The target is the RNA polymerase alpha subunit C-terminal domain-containing protein from a Planctomycetaceae bacterium.

Target sequence: MGVRSLGDLTRTSEQELLTSKNFGETSLIEIRDMLHSKGLDLGQFAHERSEPEPSFDTSNMSPDEQALLDRPIADLNLSVRARKCMVRLGISTIGELARRSQDDLLECKNFGVTSLNEVREKLGQLNLKLRGD

Starting nanobody, numbered sequentially along the chain: QVQLQESGGGLVQAGGSLRLSCAASAADISNYNMGWYRQAPGKERAAAAAATPLGTTRAADSVKGRFTISRDNAKNTVYLQMNSLKPEDTAVYYCAARWFVDDEYDYWGQGTQVTVSS

Co-folded model of the target and the binder:
């Protein structure tokens, strides 16, 4: 069957083992139990044995979308209080702001619900949200 | 947080069409990149099509012109229209969601089987 290591087992599916000559359900149970004792599972990395198909870049945005996310945070015309939080968190572009959640922002000193609502309103004008909104 | 459920898979003859649906719940998908991935037997899971929140779509070269991703944010649902199906399109198809500025898809459906017979 060509399984020579514990790592091989994590990359071998149950179906592949069951199609092997001289391999039965009792052996599968023993292997599964042994893997579980080490915090592993049969075939949990089975996809790593396959040659990858060529993939396209699913992160591509249109030029207009990328330009929006690259705009400086100053374009939002935030209050001084909100802008200080942006500086503290290292947020310089609208895209960087959109990576943050409300919890990230609320941890800033002097940034509260009023500032959060301001940020949400300004992002909403661009059809954007904070993470998790 | 985002929960995804695919439907619409099945057996179809080569040259036929299917439309897959992915219903999202627990979160609004309007600011998520949505994707369809597929995994053929013995192969790695690979991207088939993706759509950004602002309407940009992409499709893998192997399916370009045959598969079209679309989204209906009001219904919180994403679709994959699959035309001119070939036996090599046989795979489990997964819906996936990624926060639009994130690098990785974190939310996945359980998958729906598509089988294309000769």
């Amino acid at each position: 069957m060509g399984v020579r290591s514990l790592g091989d087992l994590t990359r071998t599916s149950e179906q592949e083992l069951l199609t092997s000559k001289n391999f039965g359900e009792t052996s599968l149970i023993e292997i599964r139990d042994m893997l579980h004792s080490k915090g592993l599972d049969l075939g949990q990395f089975a996809h790593e044995r396959s040659e990858p198909e060529p993939s396209f870049d699913t992160s591509n945005m249109s030029p207009d979308e990328q330009a929006l996310l690259d705009r400086p945070i100053a374009d939002l015309n935030l209050s001084v209080r909100a802008r200080k939080c942006m500086v503290r968190l290292g947020i310089s572009t609208i895209g960087e702001l959109a990576r943050r959640s409300q919890d990230d922002l609320l941890e800033c000193k002097n940034f509260g619900v009023t500032s959060l609502n301001e940020v949400r309103e300004k992002l909403g004008q661009l059809n954007l949200k904070l993470r998790g909104d | 947080q985002v929960q995804l459920q695919e439907s619409g898979g099945g057996l179809v003859q080569a040259g036929g069409s299917l439309r897959l649906s992915c219903a999202a719940s627990a979160a609004d998908i309007s600011n998520y990149n949505m994707g369809w991935y597929r995994q053929a037997p013995g192969k790695e899971r690979a991207a088939a099509a993706a759509a950004t929140p602002l309407g940009t779509t992409r499709a893998a070269d192997s399916v370009k012109g045959r598969f079209t991703i679309s989204r209906d944010n009001a219904k919180n649902t994403v679709y994959l229209q699959m035309n001119s199906l070939k036996p090599e399109d046989t795979a489990v198809y997964y819906c996936a969601a990624r926060w639009f500025v994130d690098d990785e898809y974190d939310y996945w459906g359980q998958g729906t089987q598509v089988t294309v017979s000769s």

All structures and effects on binding here are computed predictions, not measurements.

## Trial 1

Do threonine in place of the binder's Ser30, phenylalanine in place of Pro53, leucine in place of Ala59 and arginine in place of Val101 improve on the starting affinity?

Result: Yes, predicted affinity is better, and a credible complex emerges where there was none. Thr30 rests on target Leu128 and Lys129, Phe53 meets target Met61, Glu65, Leu69 and Leu128, and Leu59 grazes target Phe56. Arg101 lies against target Leu69 and forms a salt bridge with Asp70. Individual contributions cannot be separated. This becomes the template, the best design so far.

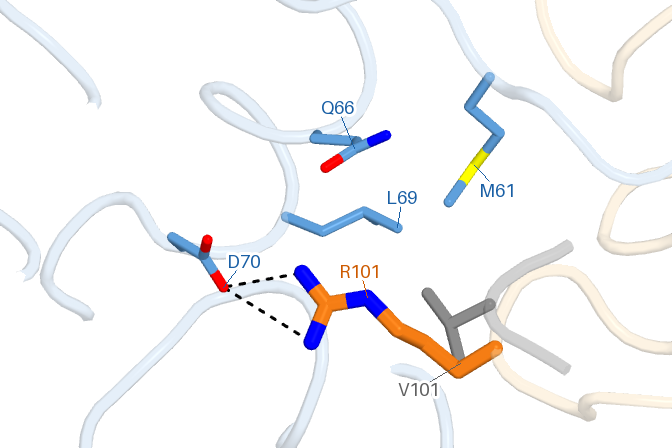
Arginine in place of Val101 near target Leu69 and Asp70, with the old side chain gray, the new orange and target residues blue. Each close-up shows one of several predicted models, with close polar atoms joined by dashes; some don't hold up in repeat predictions, and the text doesn't count them.

## Trial 2

Is a colleague right that leucine in place of Asn31 binds more poorly than the template?

Result: Yes, predicted binding is far poorer. In CDR1, Asn31 hydrogen-bonds to the backbone of target Lys129. Leucine's side chain cannot, which may explain why the binding mode becomes uncertain.

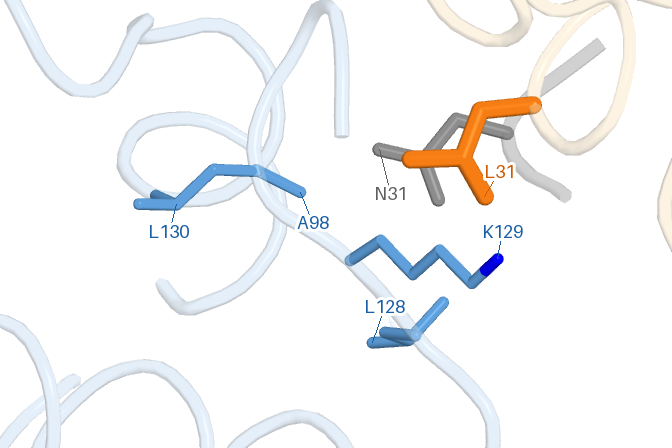
Leucine in place of Asn31, near target Ala98 and Lys129.

## Trial 3

Does arginine in place of Gly55 raise, lower or preserve binding?

Result: It lowers predicted binding sharply. Gly55 only brushes target Glu65, so lost contact hardly explains why the variant docks unreliably. CDR2 may need glycine's small size or flexibility.

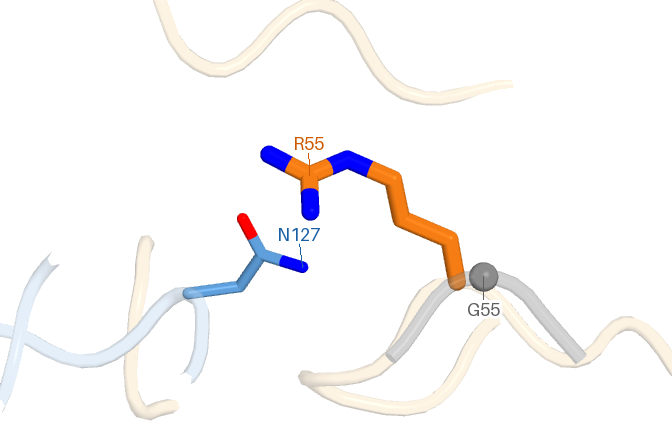
Arginine in place of Gly55, with target Asn127.

## Trial 4

Does serine in place of Asn33 enhance affinity?

Result: No, predicted affinity is greatly diminished. Asn33 makes only glancing contact with target Ser59 and Met61, yet the shorter serine leaves no dependable complex. These contacts do not explain so large a loss.

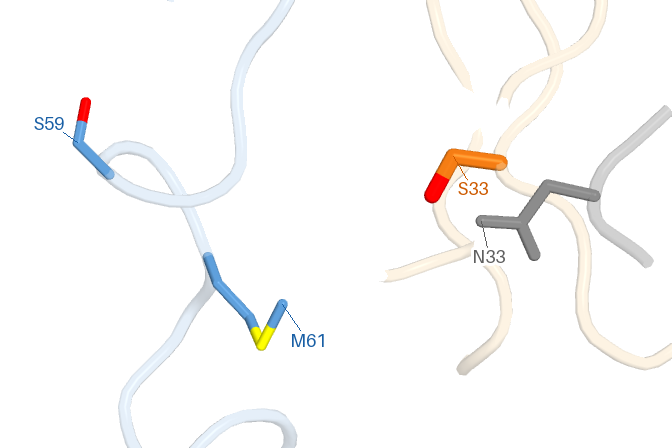
Serine in place of Asn33, near target Ser59 and Met61.

## Trial 5

Does leucine in place of Arg101 weaken or strengthen binding?

Result: It weakens predicted binding. Leucine might preserve this CDR3 residue's contact with target Leu69, but cannot pair with Asp70. The binder's placement becomes doubtful, suggesting that the charge matters.

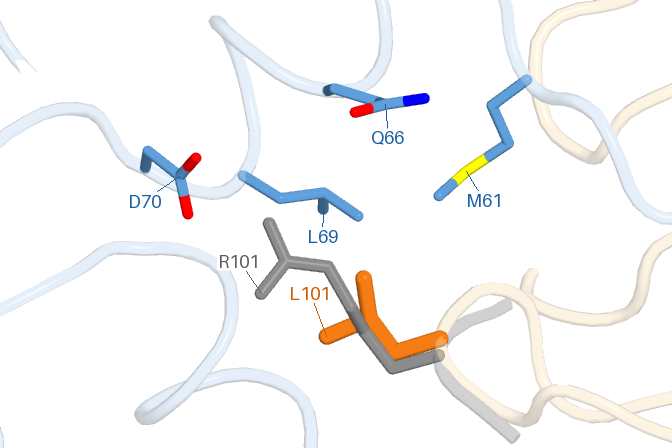
Leucine in place of Arg101, overlaid on the template's pose near target Leu69 and Asp70.

## Trial 6

Does glutamine in place of Trp99 give better affinity than the template has?

Result: Yes, predicted affinity is far better, and the substitution is kept. Tryptophan leans on target Arg99, whereas glutamine hydrogen-bonds to target Arg131 and the backbone of Ala98. The binder's Phe100 gains packing and a backbone hydrogen bond with target Arg99, and Asn31 settles against target Lys129. The slimmer, polar side chain apparently lets CDR3 seat more closely.

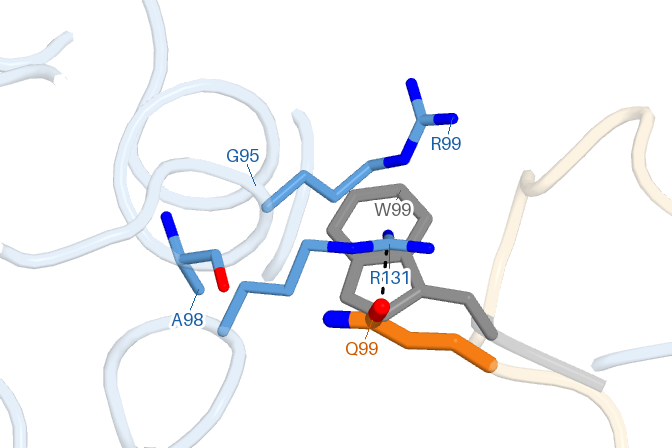
Glutamine in place of Trp99, near target Ala98, Arg99 and Arg131.

## Trial 7

Would a colleague be right to expect poorer binding with aspartate in place of both Asn31 and Thr56, asparagine in place of Arg98 and tyrosine in place of Asp102?

Result: Yes, modelled binding is far poorer, with no convincing complex. In the template, Asn31 hydrogen-bonds to the target backbone at Ala98 and Lys129, Thr56 to target Glu65, and Arg98 to target Ser59. Asp102 forms salt bridges with target Arg99 and Arg131. Tyrosine forfeits those, and Asp56 could repel target Glu65, but no single cause is isolated.

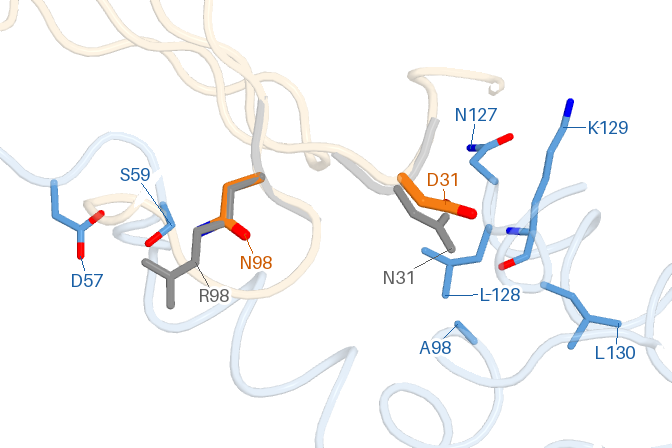
Aspartate in place of Asn31 and asparagine in place of Arg98, overlaid on the template's pose near target Ser59, Ala98 and Lys129.

## Trial 8

Do tyrosine in place of Phe100 and leucine in place of Arg101 raise, lower or preserve binding?

Result: They lower predicted binding greatly, and no clear pose remains. Phe100 nestles among target Met61, Leu69, Gly95, Ala98, Arg99 and Leu128, a largely nonpolar pocket that may not accept a hydroxyl. However, leucine again removes the salt bridge to target Asp70, so tyrosine's share is unknown.

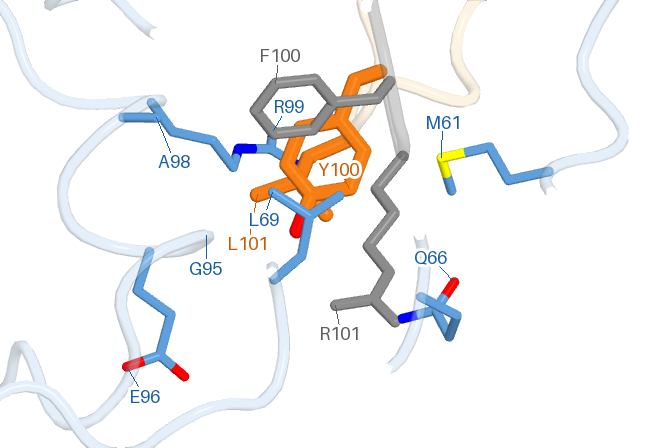
Tyrosine in place of Phe100 and leucine in place of Arg101, near target Met61, Leu69 and Arg99.

## Trial 9

Does aspartate in place of Tyr107 enhance affinity?

Result: Yes, computed affinity is enhanced, and this becomes the template. Neither side chain touches the target consistently, so contacts do not explain the gain. An effect on CDR3's shape or charge is possible.

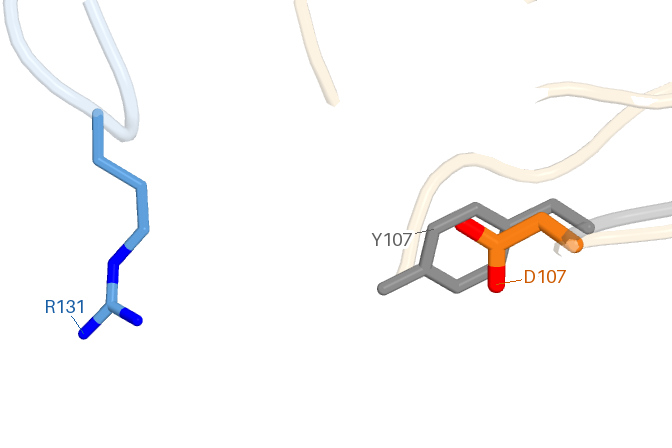
Aspartate in place of Tyr107, with target Arg131.

## Trial 10

Do glutamine in place of Asp28, arginine in place of Leu54, tyrosine in place of Arg58 and tryptophan in place of Phe100 weaken or strengthen binding?

Result: They weaken predicted binding severely, leaving the pose unresolved. Glutamine gives up Asp28's salt bridge to target Lys129. Leu54's packing against target Glu65 and Leu68, and Arg58's against target Phe56, are also at stake, while tryptophan may overfill Phe100's pocket. Any of these could contribute.

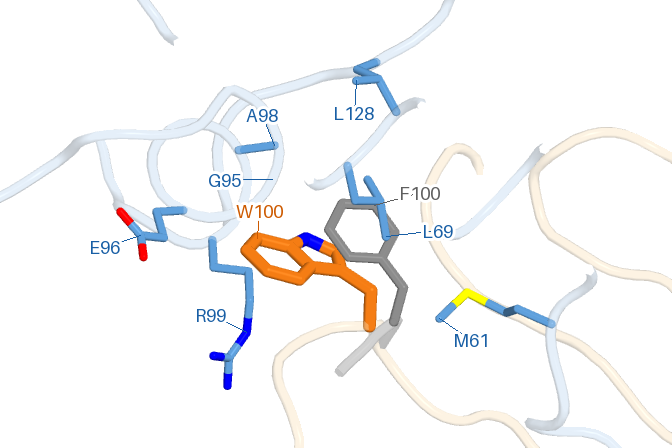
Tryptophan in place of Phe100, overlaid on the template's pose near target Met61, Leu69 and Leu128.

## Trial 11

Does aspartate in place of Asn31, on its own, give better affinity?

Result: No, predicted affinity is far poorer, without a reliable pose. Aspartate matches asparagine's size but lacks the amide that can donate hydrogen bonds to the target backbone at Ala98 and Lys129. Leucine lacks it too, so hydrogen-bond donation is the likely requirement.

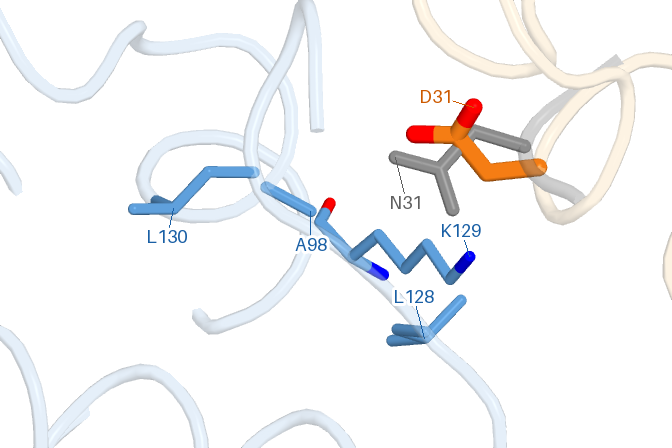
Aspartate in place of Asn31, overlaid on the template's pose near target Ala98 and Lys129.

## Trial 12

A colleague expects poorer binding from valine in place of Thr30, leucine in place of Asn33, lysine in place of Arg98 and serine in place of Arg101. Is that so?

Result: Yes, predicted binding is far poorer, although the complex persists. Val30 keeps threonine's contacts. Leu33 trades a backbone hydrogen bond with target Ser59 for packing on Met61, while Lys98 takes up a bond to that backbone. Ser101 hydrogen-bonds to target Arg99 but loses target Gln66, Leu69 and Asp70. Thr56 also releases target Glu65. New contacts, including Tyr105's with target Thr58, apparently cannot compensate.

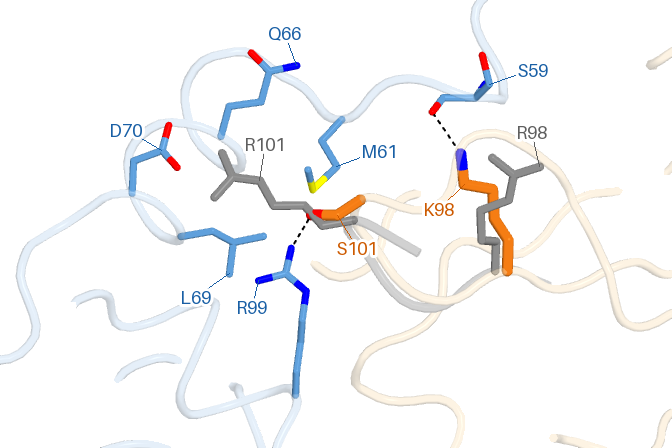
Serine in place of Arg101 and lysine in place of Arg98, near target Ser59, Asp70 and Arg99.

## Trial 13

Do serine in place of Thr52 and alanine in place of Phe100 raise, lower or preserve binding?

Result: They lower modelled binding steeply, and docking becomes uncertain. Serine could keep Thr52's hydrogen bond to target Glu65, though with less packing. Alanine would leave Phe100's pocket mostly empty, a plausible but unisolated cause.

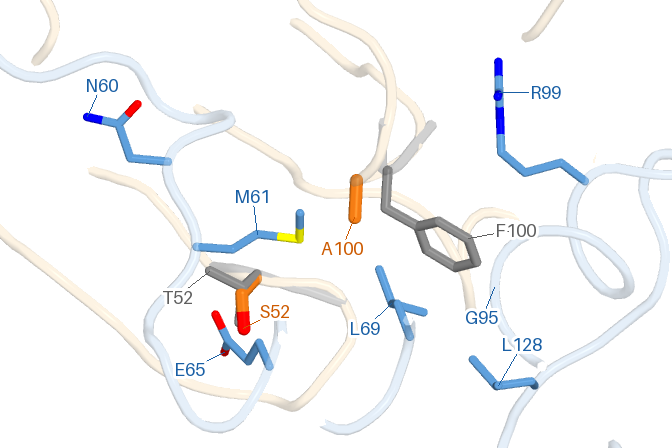
Alanine in place of Phe100 and serine in place of Thr52, overlaid on the template's pose near target Met61, Glu65 and Leu69.

## Trial 14

Do glutamine in place of Arg58 and glycine in place of Tyr105 enhance affinity?

Result: Yes, predicted affinity is enhanced, and both are carried forward. Gln58 lies against target Phe56 as arginine does, so that contact seems not to need a charge. Neither Tyr105 nor Gly105 holds a lasting target contact. The binder's Ala50 gains target Phe56, and Asn33 shifts its backbone hydrogen bond from target Ser59 to Thr58, while Tyr37 loses a bond to that threonine. Either substitution could drive the gain.

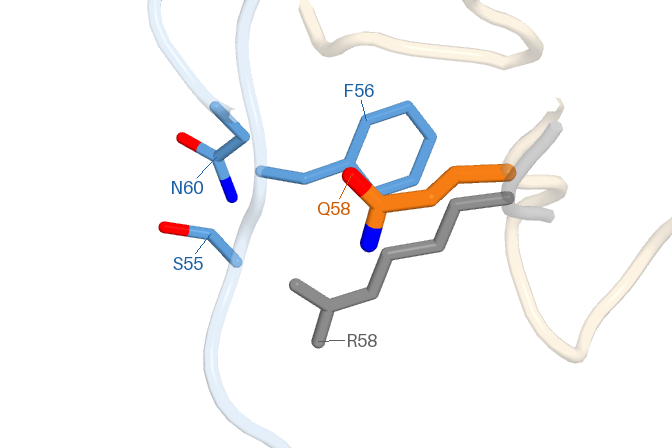
Glutamine in place of Arg58, near target Phe56.

## Trial 15

Does asparagine in place of Thr52 weaken or strengthen binding?

Result: It weakens predicted binding greatly. Thr52 touches target Met61 and hydrogen-bonds to Glu65, whereas asparagine merely rests against Glu65. The binder's Asn33 picks up a bond to that glutamate, but Thr56 loses its own, and Phe53 leaves target Met61. Threonine's compact, branched shape probably keeps CDR2 aligned.

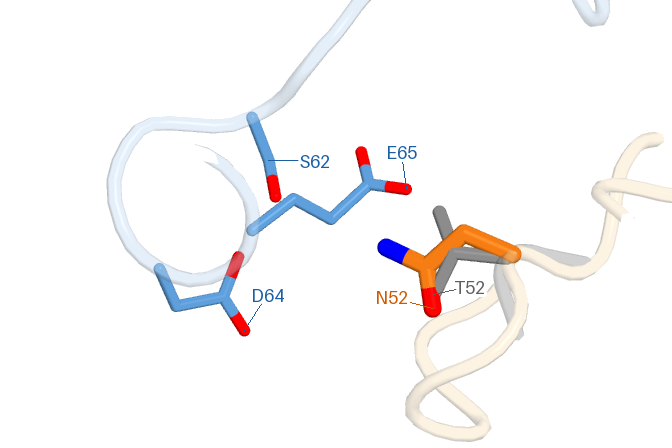
Asparagine in place of Thr52, with the template overlaid on the new pose near target Asp64 and Glu65.

## Trial 16

Do leucine in place of Asn31, phenylalanine in place of Arg101, glutamine in place of Asp102 and glutamate in place of Asp106 give better affinity?

Result: No, predicted affinity is far poorer, with no trustworthy pose. Asn31's bonds to the target backbone and Arg101's salt bridge to target Asp70 are both sacrificed, echoing earlier losses. Asp106's hydrogen bond to target Thr58 may also suffer, while Asp102 only skims target Arg99 in this template.

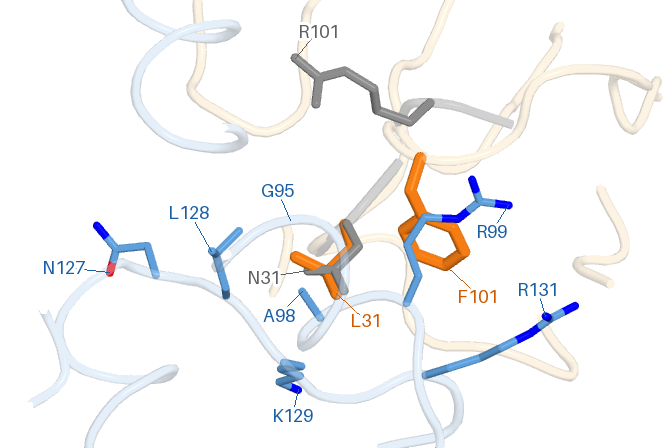
Phenylalanine in place of Arg101 and leucine in place of Asn31, overlaid on the template's pose near target Ala98, Arg99 and Lys129.

## The best design

The design from trial 14 is best overall, with a confidently modelled interface and far better predicted binding than the start.

Final sequence: QVQLQESGGGLVQAGGSLRLSCAASAADITNYNMGWYRQAPGKERAAAAAATFLGTTQLADSVKGRFTISRDNAKNTVYLQMNSLKPEDTAVYYCAARQFRDDEGDDWGQGTQVTVSS

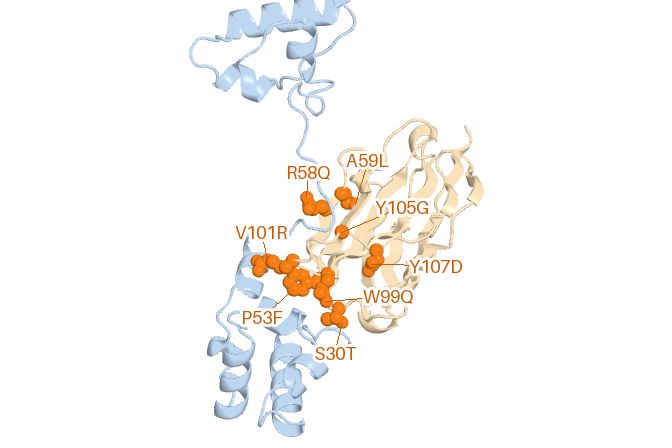
The final complex, with the target pale blue, the binder pale orange and side chains that differ from the start as orange spheres.

## What this target wants

The predictions favor a hydrophobic center, with the binder's Phe53 and Phe100 against target Met61, Leu69 and Leu128. Phe100 is only ever replaced alongside other residues, so its size and polarity limits remain inferences.

Around this center, they favor specific polar partners: Asn31 for the target backbone at Ala98 and Lys129, Arg101 for target Asp70, and Thr52 and Thr56 for target Glu65. Asp28 pairs with target Lys129, while Asn33, Tyr37, Arg98 and Asp106 hydrogen-bond to target Thr58. Ala47, Ala50 and Gln58 cover target Phe56. Glutamine is preferred to tryptophan at binder position 99, and aspartate to tyrosine at 107, although neither is a steady contact in the final model.

The substitutions to avoid, by these predictions, are leucine or aspartate at binder position 31, serine at 33, asparagine at 52, arginine at 55 and uncharged residues at 101.